The target was a bacterial Fe-S metabolism associated domain-containing protein.

Target sequence: MTIDATIDDLIRTFDTMPSWEDRYAQLISMGKGLAAYPEEHRSERYQVKGCQSQVWLFPSFDGNLVHFEADSDALIVKGLIALLMSIYNDRTPQEIVATPTDFIQRIGLEQHLSQNRANGLVAMLKQIKLYALAFSAMQKGRPA

Starting antibody Fv, numbered sequentially along each chain: VH: QITLKESGPTLVKPTQTLTLTCTFSGFSLSTDGTEDSWIRQPPGKALEWLASIRGGDLKFYNPSLKSRLTVTKDTSKNQVVLTMTNMDPVDTATYYCARNDGDDNVYWGQGTLVTVSS VL: DIQMTQSPSSLSTSVGDRVTITCRASQDIYDELAWYQQKPGKAPKLLIYDTSSLASGVASRFSGSGSGTDFTFTISSLQPEDVATYFCQQELSPDSTFGQGTKLEIK

In silico complex, binder last:
């Protein structure tokens, strides 16, 4: 399934939820499904800057696809992570970099999240794209 | 470091419109990822959130007071303005502005006491 | 509209005592709760966010716990400078609401 098709499915899913409470509960549920984070990477090196909560994001690259592992100490942030992982995990660096970020507004999260949560979401997205840019450079033989 | 100062009248008559201005100063002038709020506290009572503005344009109002409140931001003057119509003696309170700078800091002004009486 | 109810409304204890204040939300707010300190004549100061995370520069004697609708704020060993009013705030939605506050005094 393409990134675009995945985003469209997410928008349709959230559109069926009549209240912010239902949407918040959906994000919490998605966060409960988040894979265990490798403890050897729970360090300042992999912390995402610009998040009020602690967020760790560890990337790996097999030469074709990027894979992320991530965690947070806040329940809703784990949900936001799970949302982003459903979109960006196991994609090529080019697919990740090329995807517009307007889906955040289209899903309807920004106007309901607190300012700190909205800022954290943007910070995580920026870091995902920075990792994808670095891996794209490695495919071309450029240093990261 | 951001510093906030509330300004406006300290005495207002019933039915008049209150206009309060929050002026920001400091090294950061960015509005990206920031939220500015007005909160009031009647003497000896709980804090009551009034209104917030994010970036330059996304506004939120306390539902019980929405018809009386307007919040605007002027980035060229580093100001956020609250207008509250039809003031009543029950609106006597200390009015605070606050900024969440989006980087784990929440700054509050010193507050300004507004008394509503004839 | 999410209502926040604090208990007790006031508390008087001795230096060195453990202080416990509770906050109840009218609906599930998960871990989206903050605690503030307000000294007389001063603006509020953030102490704890996300239920249990200490804000920068806040002493470790302050702590928070809970989830869902029931939350607890604790001062492990009361100090003279902790005389203040303490209140909780829900952070689930942008239209934040505050508890009515707990006035803490020293005997």
């Amino acid at each position: 399934m393409t990134i675009d098709a995945t985003i469209d499915d997410l928008i349709r899913t959230f559109d069926t939820m009549p209240s912010w409470e239902d949407r918040y509960a959906q994000l919490i549920s998605m966060g409960k499904g988040l894979a265990a984070y490798p403890e050897e990477h729970r360090s300042e090196r992999y912390q995402v800057k610009g998040c009020q909560s602690q967020v760790w994001l560890f990337p790996s690259f097999d030469g074709n696809l990027v894979h992320f592992e991530a965690d947070s100490d806040a329940l809703i942030v784990k949900g936001l992570i799970a949302l982003l992982m459903s979109i960006y995990n196991d994609r090529t660096p080019q697919e990740i970099v090329a995807t517009p970020t307007d889906f955040i507004q289209r899903i309807g999260l920004e106007q309901h999240l607190s300012q700190n949560r909205a800022n954290g979401l943007v910070a995580m997205l920026k870091q995902i794209k920075l990792y994808a840019l670095a891996f794209s450079a490695m495919q071309k033989g450029r240093p990261a | 470091q951001i510093t906030l100062k509330e300004s406006g009248p300290t005495l207002v008559k019933p039915t008049q419109t209150l206009t309060l201005t929050c002026t920001f100063s400091g090294f950061s002038l960015s509005t990206d990822g920031t939220e500015d709020s007005w909160i009031r506290q009647p003497p000896g009572k709980a804090l009551e959130w009034l209104a917030s503005i994010r970036g330059g344009d996304l506004k939120f109002y306390n539902p019980s007071l929405k018809s009386r409140l307007t919040v605007t931001k002027d980035t060229s003057k580093n100001q956020v303005v609250l207008t509250m119509t039809n003031m009543d003696p029950v609106d006597t309170a200390t009015y605070y502005c606050a900024r969440n700078d989006g980087d784990d800091n929440v700054y509050w002004g010193q507050g300004t006491l507004v008394t509503v009486s004839s | 509209d999410i209502q926040m109810t604090q208990s007790p409304s006031s508390l008087s204890t001795s230096v060195g005592d453990r202080v416990t204040i509770t906050c109840r939300a009218s609906q599930d707010i998960y871990d989206e709760l903050a605690w503030y300190q307000q000294k007389p004549g001063k603006a509020p100061k953030l102490l704890i966010y996300d239920t249990s995370s200490l804000a920068s520069g806040v002493a470790s004697r302050f702590s928070g716990s809970g989830s869902g609708t029931d939350f607890t704020f604790t001062i492990s060993s009361l100090q003279p400078e902790d005389v203040a009013t303490y209140f909780c705030q829900q952070e689930l939605s942008p239209d934040s609401t505050f508890g009515q506050g707990t006035k803490l005094e020293i005997k």

Binding was never measured; all structures and outcomes here are computed predictions.

Variant 1 combined heavy-chain Gly33Tyr with light-chain Asp31Val and, per the model, probably lowered affinity sharply from the starting design. The heavy-chain tyrosine reached target Val122, but the backbone hydrogen bond at that position moved from target Asn119 to Gln115. Light-chain Asp31 had touched target Leu75 and hydrogen-bonded to its backbone, whereas valine, with no polar side-chain group, found no lasting partner. Either change could have been costly. The starting sequence remained the working design.

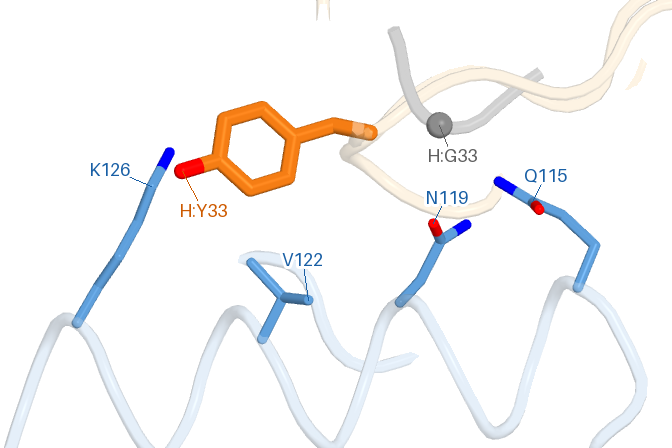
Heavy-chain Gly33Tyr beside target Gln115, Asn119, Val122 and Lys126, with the old residue in gray, the new in orange and the target's in blue. The close-ups each come from a single predicted structure, whose polar contacts are dashed; the text counts only contacts that most of the models share.

In variant 2, heavy-chain Leu58Phe and light-chain Leu92Lys decreased the binder's predicted affinity. The lysine in CDR-L3 stayed against target Tyr24 and formed a salt bridge with Glu21, but gave up the backbone hydrogen bond to Trp20. The phenylalanine only grazed target Glu110. The antibody also shifted, losing the hydrogen bond from heavy-chain Arg54 to target Glu110 and the contact of heavy-chain Phe60 with target Gln111, which may have outweighed the added charge pairing.

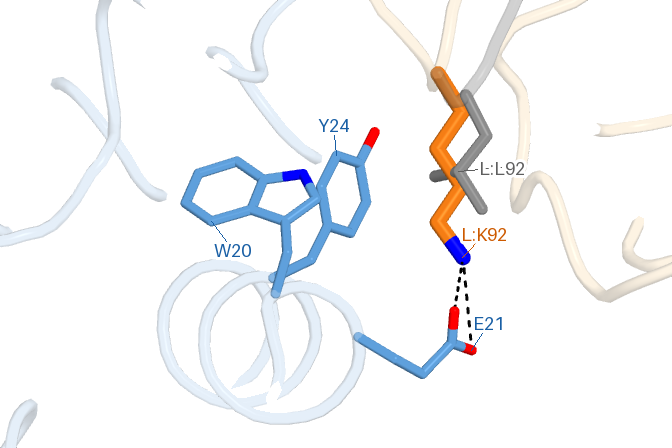
Light-chain Leu92Lys with target Trp20, Glu21 and Tyr24.

Variant 3, heavy-chain Arg54His and Gly102Leu, appeared to compromise modelled binding severely. Arg54 in CDR-H2 had hydrogen-bonded to the target backbone at Glu110 and Leu113, and also to Gln115. Histidine is probably too short to span those sites, while leucine added bulk to CDR-H3 where glycine had skimmed target Asn119. The variant could not be placed reliably on the target, so both explanations rest on the old contacts.

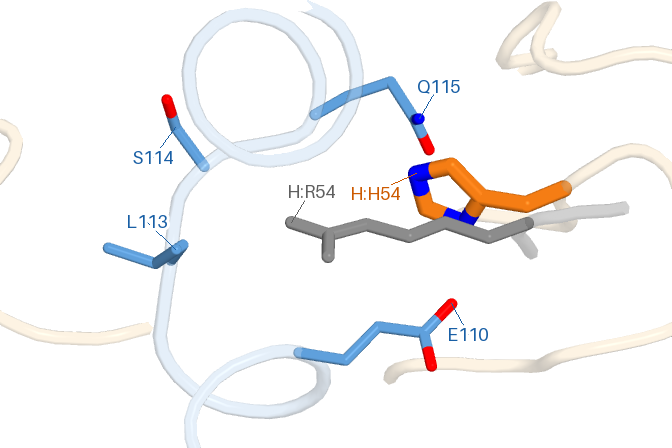
Heavy-chain Arg54His laid onto the working design's pose, with target Glu110, Leu113, Ser114 and Gln115.

Variant 4 carried heavy-chain Arg54Lys and Asp104Arg with light-chain Ser53Arg and Leu92Gln; the prediction, in short, was likely worse binding. Lysine preserved the positive charge but, of arginine's hydrogen bonds, kept only that to target Leu113, suggesting that the branched guanidinium group mattered. Light-chain Arg53 gained a salt bridge to target Asp73, while light-chain Asp50 lost its hydrogen bond to target Ser53. The other mutated residues kept their partners.

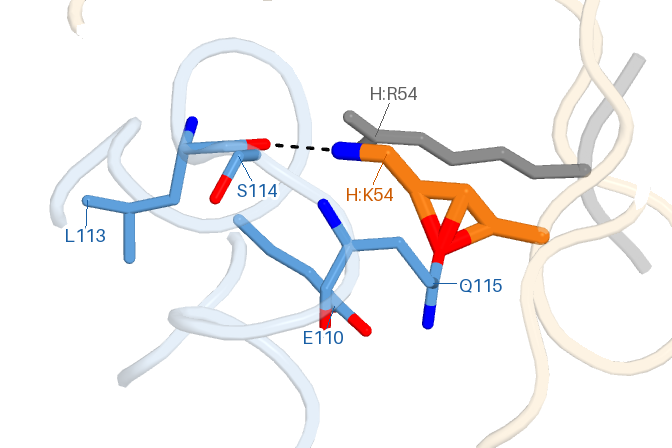
Heavy-chain Arg54Lys among target Glu110, Leu113, Ser114 and Gln115.

Per the model, heavy-chain Glu35Asn and Asp104Gln in variant 5 probably lowered affinity. Both replaced acids with neutral amides. The asparagine still lay against target Gln115, and the glutamine added a hydrogen bond to the backbone of target Gln52. The losses were across the interface, where light-chain Tyr30 and Glu32 came away from target Tyr24, so the cost may have been indirect.

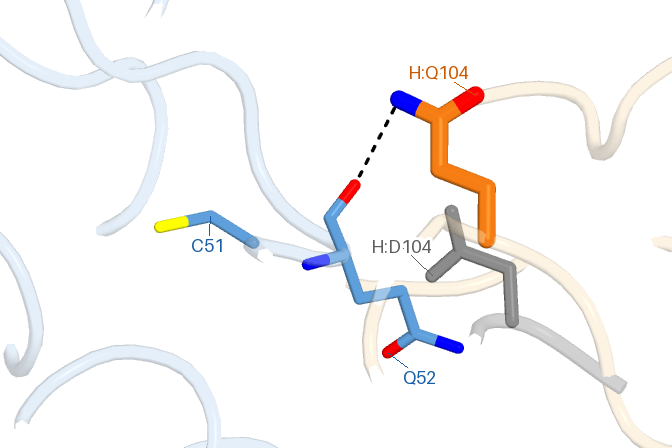
Heavy-chain Asp104Gln next to target Cys51 and Gln52.

Within CDR-H1, the heavy-chain Gly33Asp and Thr34Val changes of variant 6 decreased predicted affinity. As with tyrosine at position 33, the backbone bonded to target Gln115 instead of Asn119. Valine, like the threonine before it, hardly met target Gln115. The loop may have depended on glycine's flexibility, although that mutation was not tested alone.

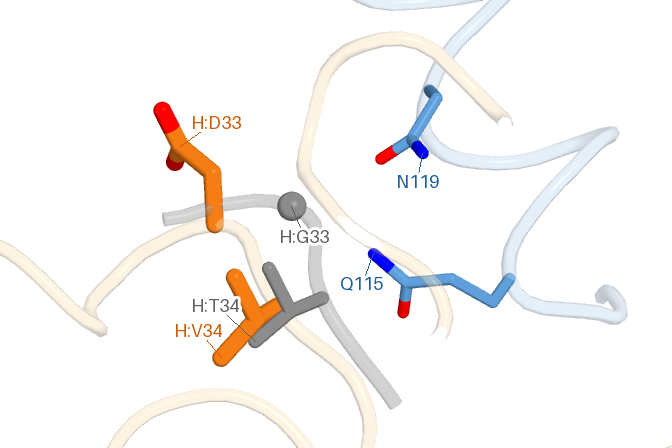
Heavy-chain Gly33Asp and Thr34Val with target Gln115 and Asn119.

Variant 7 brought together heavy-chain Glu35Leu, Phe60Asn and Asp104His with light-chain Glu32Trp, and appeared to weaken computed binding greatly. No dependable bound arrangement emerged. Light-chain Glu32 had formed a salt bridge with target Arg117, which a bulky, neutral tryptophan could not replace, and a hydrogen bond with Tyr24. The original heavy-chain residues had rested on target Gln115, Gln111 and Gln52 respectively, so the harm could have had several sources.

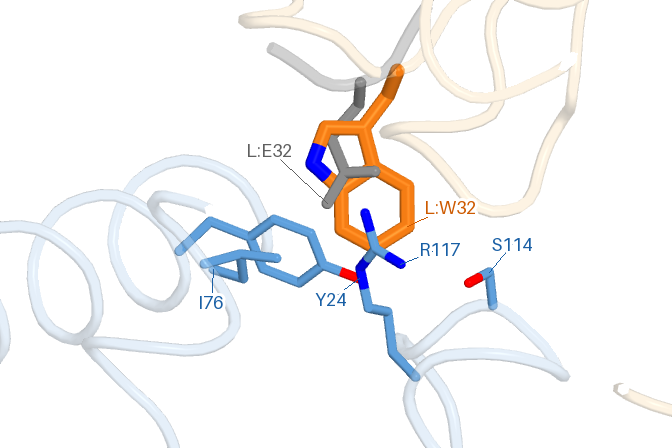
Light-chain Glu32Trp with target Tyr24, Ile76, Ser114 and Arg117.

The short version for variant 8, heavy-chain Gly102Phe with light-chain Tyr30His: worse predicted binding. The tyrosine in CDR-L1 had covered Tyr24 and Ile28 on a target helix. The smaller, more polar histidine reached only Tyr24, plausibly leaving hydrophobic surface exposed. The phenylalanine merely brushed target Gly50 and Asn119. The working design was still the starting sequence.

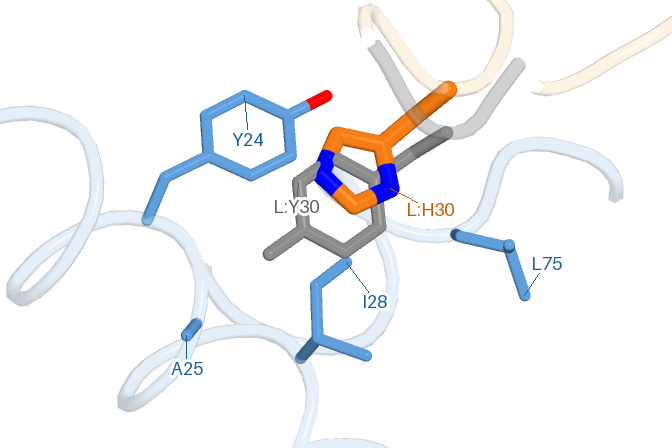
Light-chain Tyr30His with target Tyr24, Ala25, Ile28 and Leu75.

Variant 9 paired heavy-chain Phe60Tyr with light-chain Ser93Gly and, per the model, probably boosted affinity. Phenylalanine in CDR-H2 had leaned on target Gln111, and tyrosine, with its added hydroxyl, hydrogen-bonded to that residue's backbone. Serine in CDR-L3 had just reached target His112; glycine also lightly touched Trp20, Leu113 and Ser114, perhaps letting the loop settle closer. Their contributions could not be separated, and both mutations entered the working design.

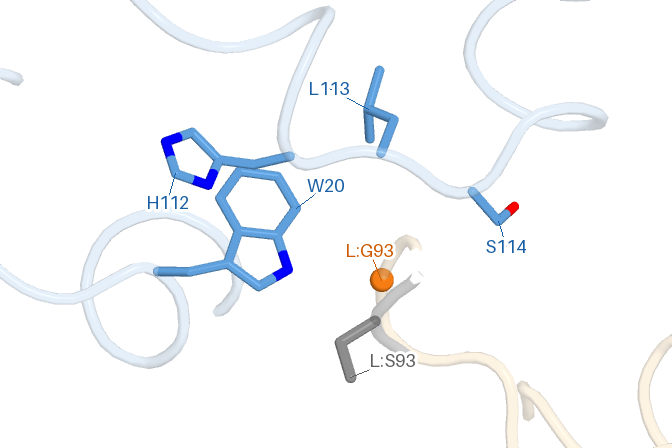
Light-chain Ser93Gly with target Trp20, His112, Leu113 and Ser114.

In variant 10, heavy-chain Asp32Pro, Thr34Ile and Gly56Thr with light-chain Ser96Thr increased predicted affinity over that new working design. The contacts explained little. Heavy-chain Ile34 and Thr56 only skimmed target Gln115 and Glu110 respectively, and the other mutated residues had no steady target partner. Light-chain Glu32 meanwhile left target Tyr24 for Ile76. Proline and beta-branched residues restrict backbone motion, so firmer loops were one possible reason. All four mutations were carried forward.

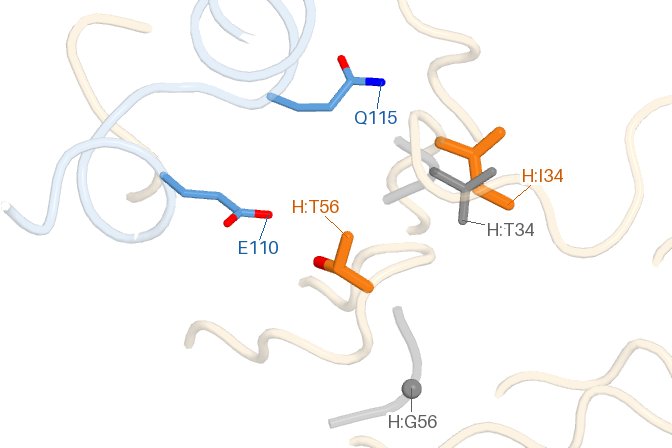
Heavy-chain Thr34Ile and Gly56Thr with target Glu110 and Gln115.

Variant 11, heavy-chain Gly33Glu, Tyr60Trp and Asp101Tyr with light-chain Gly93Arg, appeared to compromise modelled binding relative to the updated working design. The glutamate and tryptophan preserved their positions' hydrogen bonds, and the new tyrosine made no lasting contact. The arginine lay against target Trp20 and Tyr24 and bonded to His112. Elsewhere, heavy-chain Arg54 lost its bond to target Glu110 and heavy-chain Leu58 left target Gln111, hinting that the extra bulk disturbed CDR-H2.

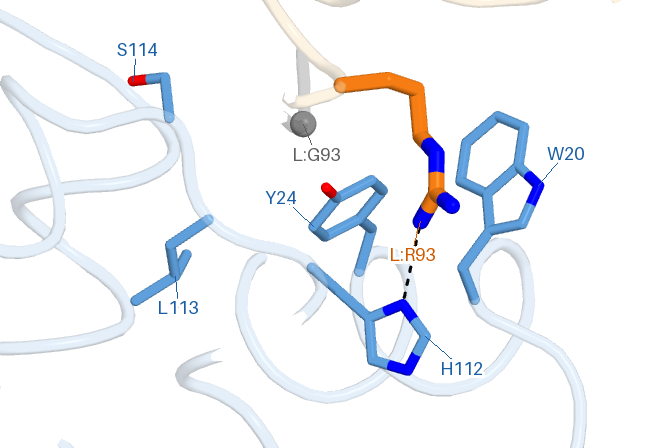
Light-chain Gly93Arg with target Trp20, Tyr24 and His112 through Ser114.

For variant 12, heavy-chain Gly33Ile with light-chain Asp50Arg, Glu91Arg and Gly93Asn, the forecast was likely worse binding. Light-chain Asp50 in CDR-L2 had formed a salt bridge with target Arg117. Arginine paired with target Asp73 instead, but put a positive charge beside Arg117, where repulsion was plausible. Heavy-chain Leu58 again left target Gln111. New packing by the isoleucine on target Ala118 and Asn119, and by the asparagine on Trp20, apparently did not compensate.

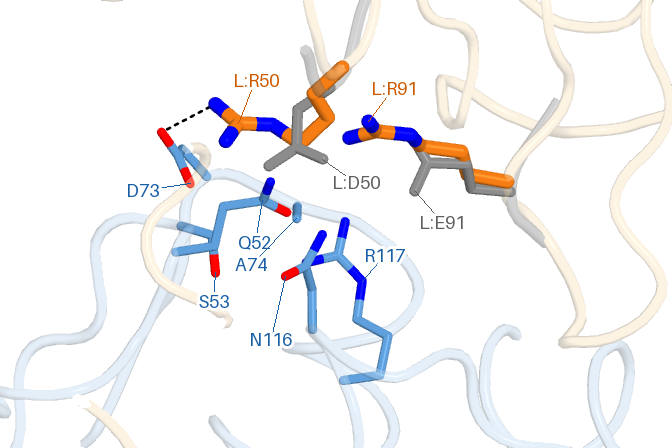
Light-chain Asp50Arg and Glu91Arg with target Ser53, Asp73, Asn116 and Arg117.

According to the model, heavy-chain Glu35Thr and Asp101Asn in variant 13 probably lowered affinity. Threonine still touched target Gln115, and heavy-chain position 101 had no stable target contact before or after. However, heavy-chain Arg54 exchanged its bonds to the target backbone and its packing on Gln115 for a salt bridge with target Glu110. The glutamate may have helped hold that arginine in place.

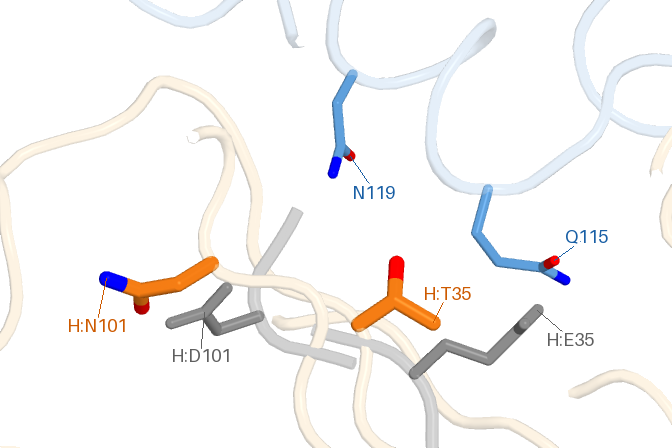
Heavy-chain Glu35Thr and Asp101Asn with target Gln115 and Asn119.

In variant 14, heavy-chain Thr31Asp and light-chain Gly93His left the binder's predicted affinity about the same. Neither residue at heavy-chain position 31 engaged the target steadily. The histidine nestled against target Trp20 and His112 and hydrogen-bonded to the latter, while heavy-chain Arg54 lost its bond to target Glu110. Gains and losses may have cancelled, and the working design was kept unchanged.

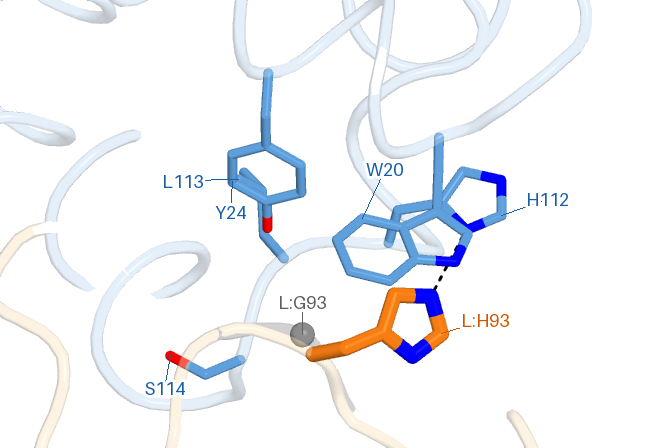
Light-chain Gly93His with target Trp20, Tyr24 and His112 through Ser114.

Variant 15, heavy-chain Glu35Asp and Leu58Gly, appeared to compromise computed binding heavily. Glycine removed the side chain that, in the working design, had lain across target Glu110 and Gln111, and nearby heavy-chain Tyr60 lost its hydrogen bond. The shorter aspartate still met target Gln115, but that residue lost its packing with heavy-chain Arg54 and bonded to heavy-chain Ser37 and Ser52. Both mutations could have loosened the fit around CDR-H2.

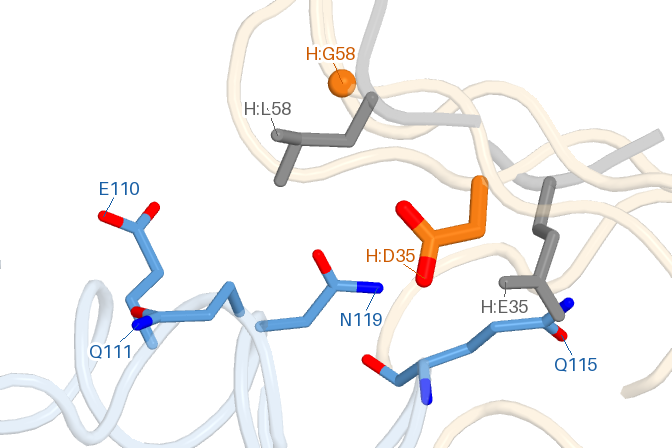
Heavy-chain Glu35Asp and Leu58Gly with target Glu110, Gln111, Gln115 and Asn119.

The best design overall was variant 10, carrying heavy-chain Asp32Pro, Thr34Ile, Gly56Thr and Phe60Tyr with light-chain Ser93Gly and Ser96Thr. It was predicted to bind far better than the start, with a confidently modelled interface.

Final sequence: VH: QITLKESGPTLVKPTQTLTLTCTFSGFSLSTPGIEDSWIRQPPGKALEWLASIRGTDLKYYNPSLKSRLTVTKDTSKNQVVLTMTNMDPVDTATYYCARNDGDDNVYWGQGTLVTVSS VL: DIQMTQSPSSLSTSVGDRVTITCRASQDIYDELAWYQQKPGKAPKLLIYDTSSLASGVASRFSGSGSGTDFTFTISSLQPEDVATYFCQQELGPDTTFGQGTKLEIK

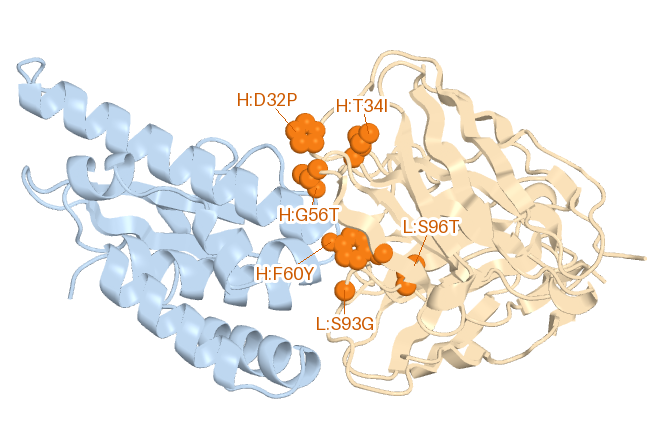
The whole final complex, with the target in pale blue, the binder in pale orange and side chains that differ from the start as orange spheres.

On the heavy chain, the predictions favored hydrogen bonding and close packing along the target stretch from Glu110 to Asn119. That meant a long, branched donor in heavy-chain Arg54 and a hydrogen-bonding aromatic in Tyr60, both reaching the target backbone, with the aliphatic Leu58 packing alongside. Heavy-chain Gly33 and Glu35 faced target Gln115, and every variant replacing either fared worse, though always in company with other mutations.

On the light chain, they favored acids at Glu32 and Asp50 opposite target Arg117, and a hydrogen-bond acceptor at Asp31 for the backbone of target Leu75. Aromatic or nonpolar side chains supplied packing: light-chain Tyr30 and Leu92 around target Tyr24, light-chain Tyr49 on target Gln52, and light-chain Pro94 on target His112. Glycine suited light-chain position 93, where histidine also seemed tolerated, and potentially stiffening residues suited loop positions with little direct contact.

The predictions argued against shortening heavy-chain Arg54 or Glu35, stripping heavy-chain Leu58 of its side chain, or placing positive charge beside target Arg117. New salt bridges and extra bulk brought no predicted gain when they came at the expense of the CDR-H2 hydrogen bonds to the target backbone.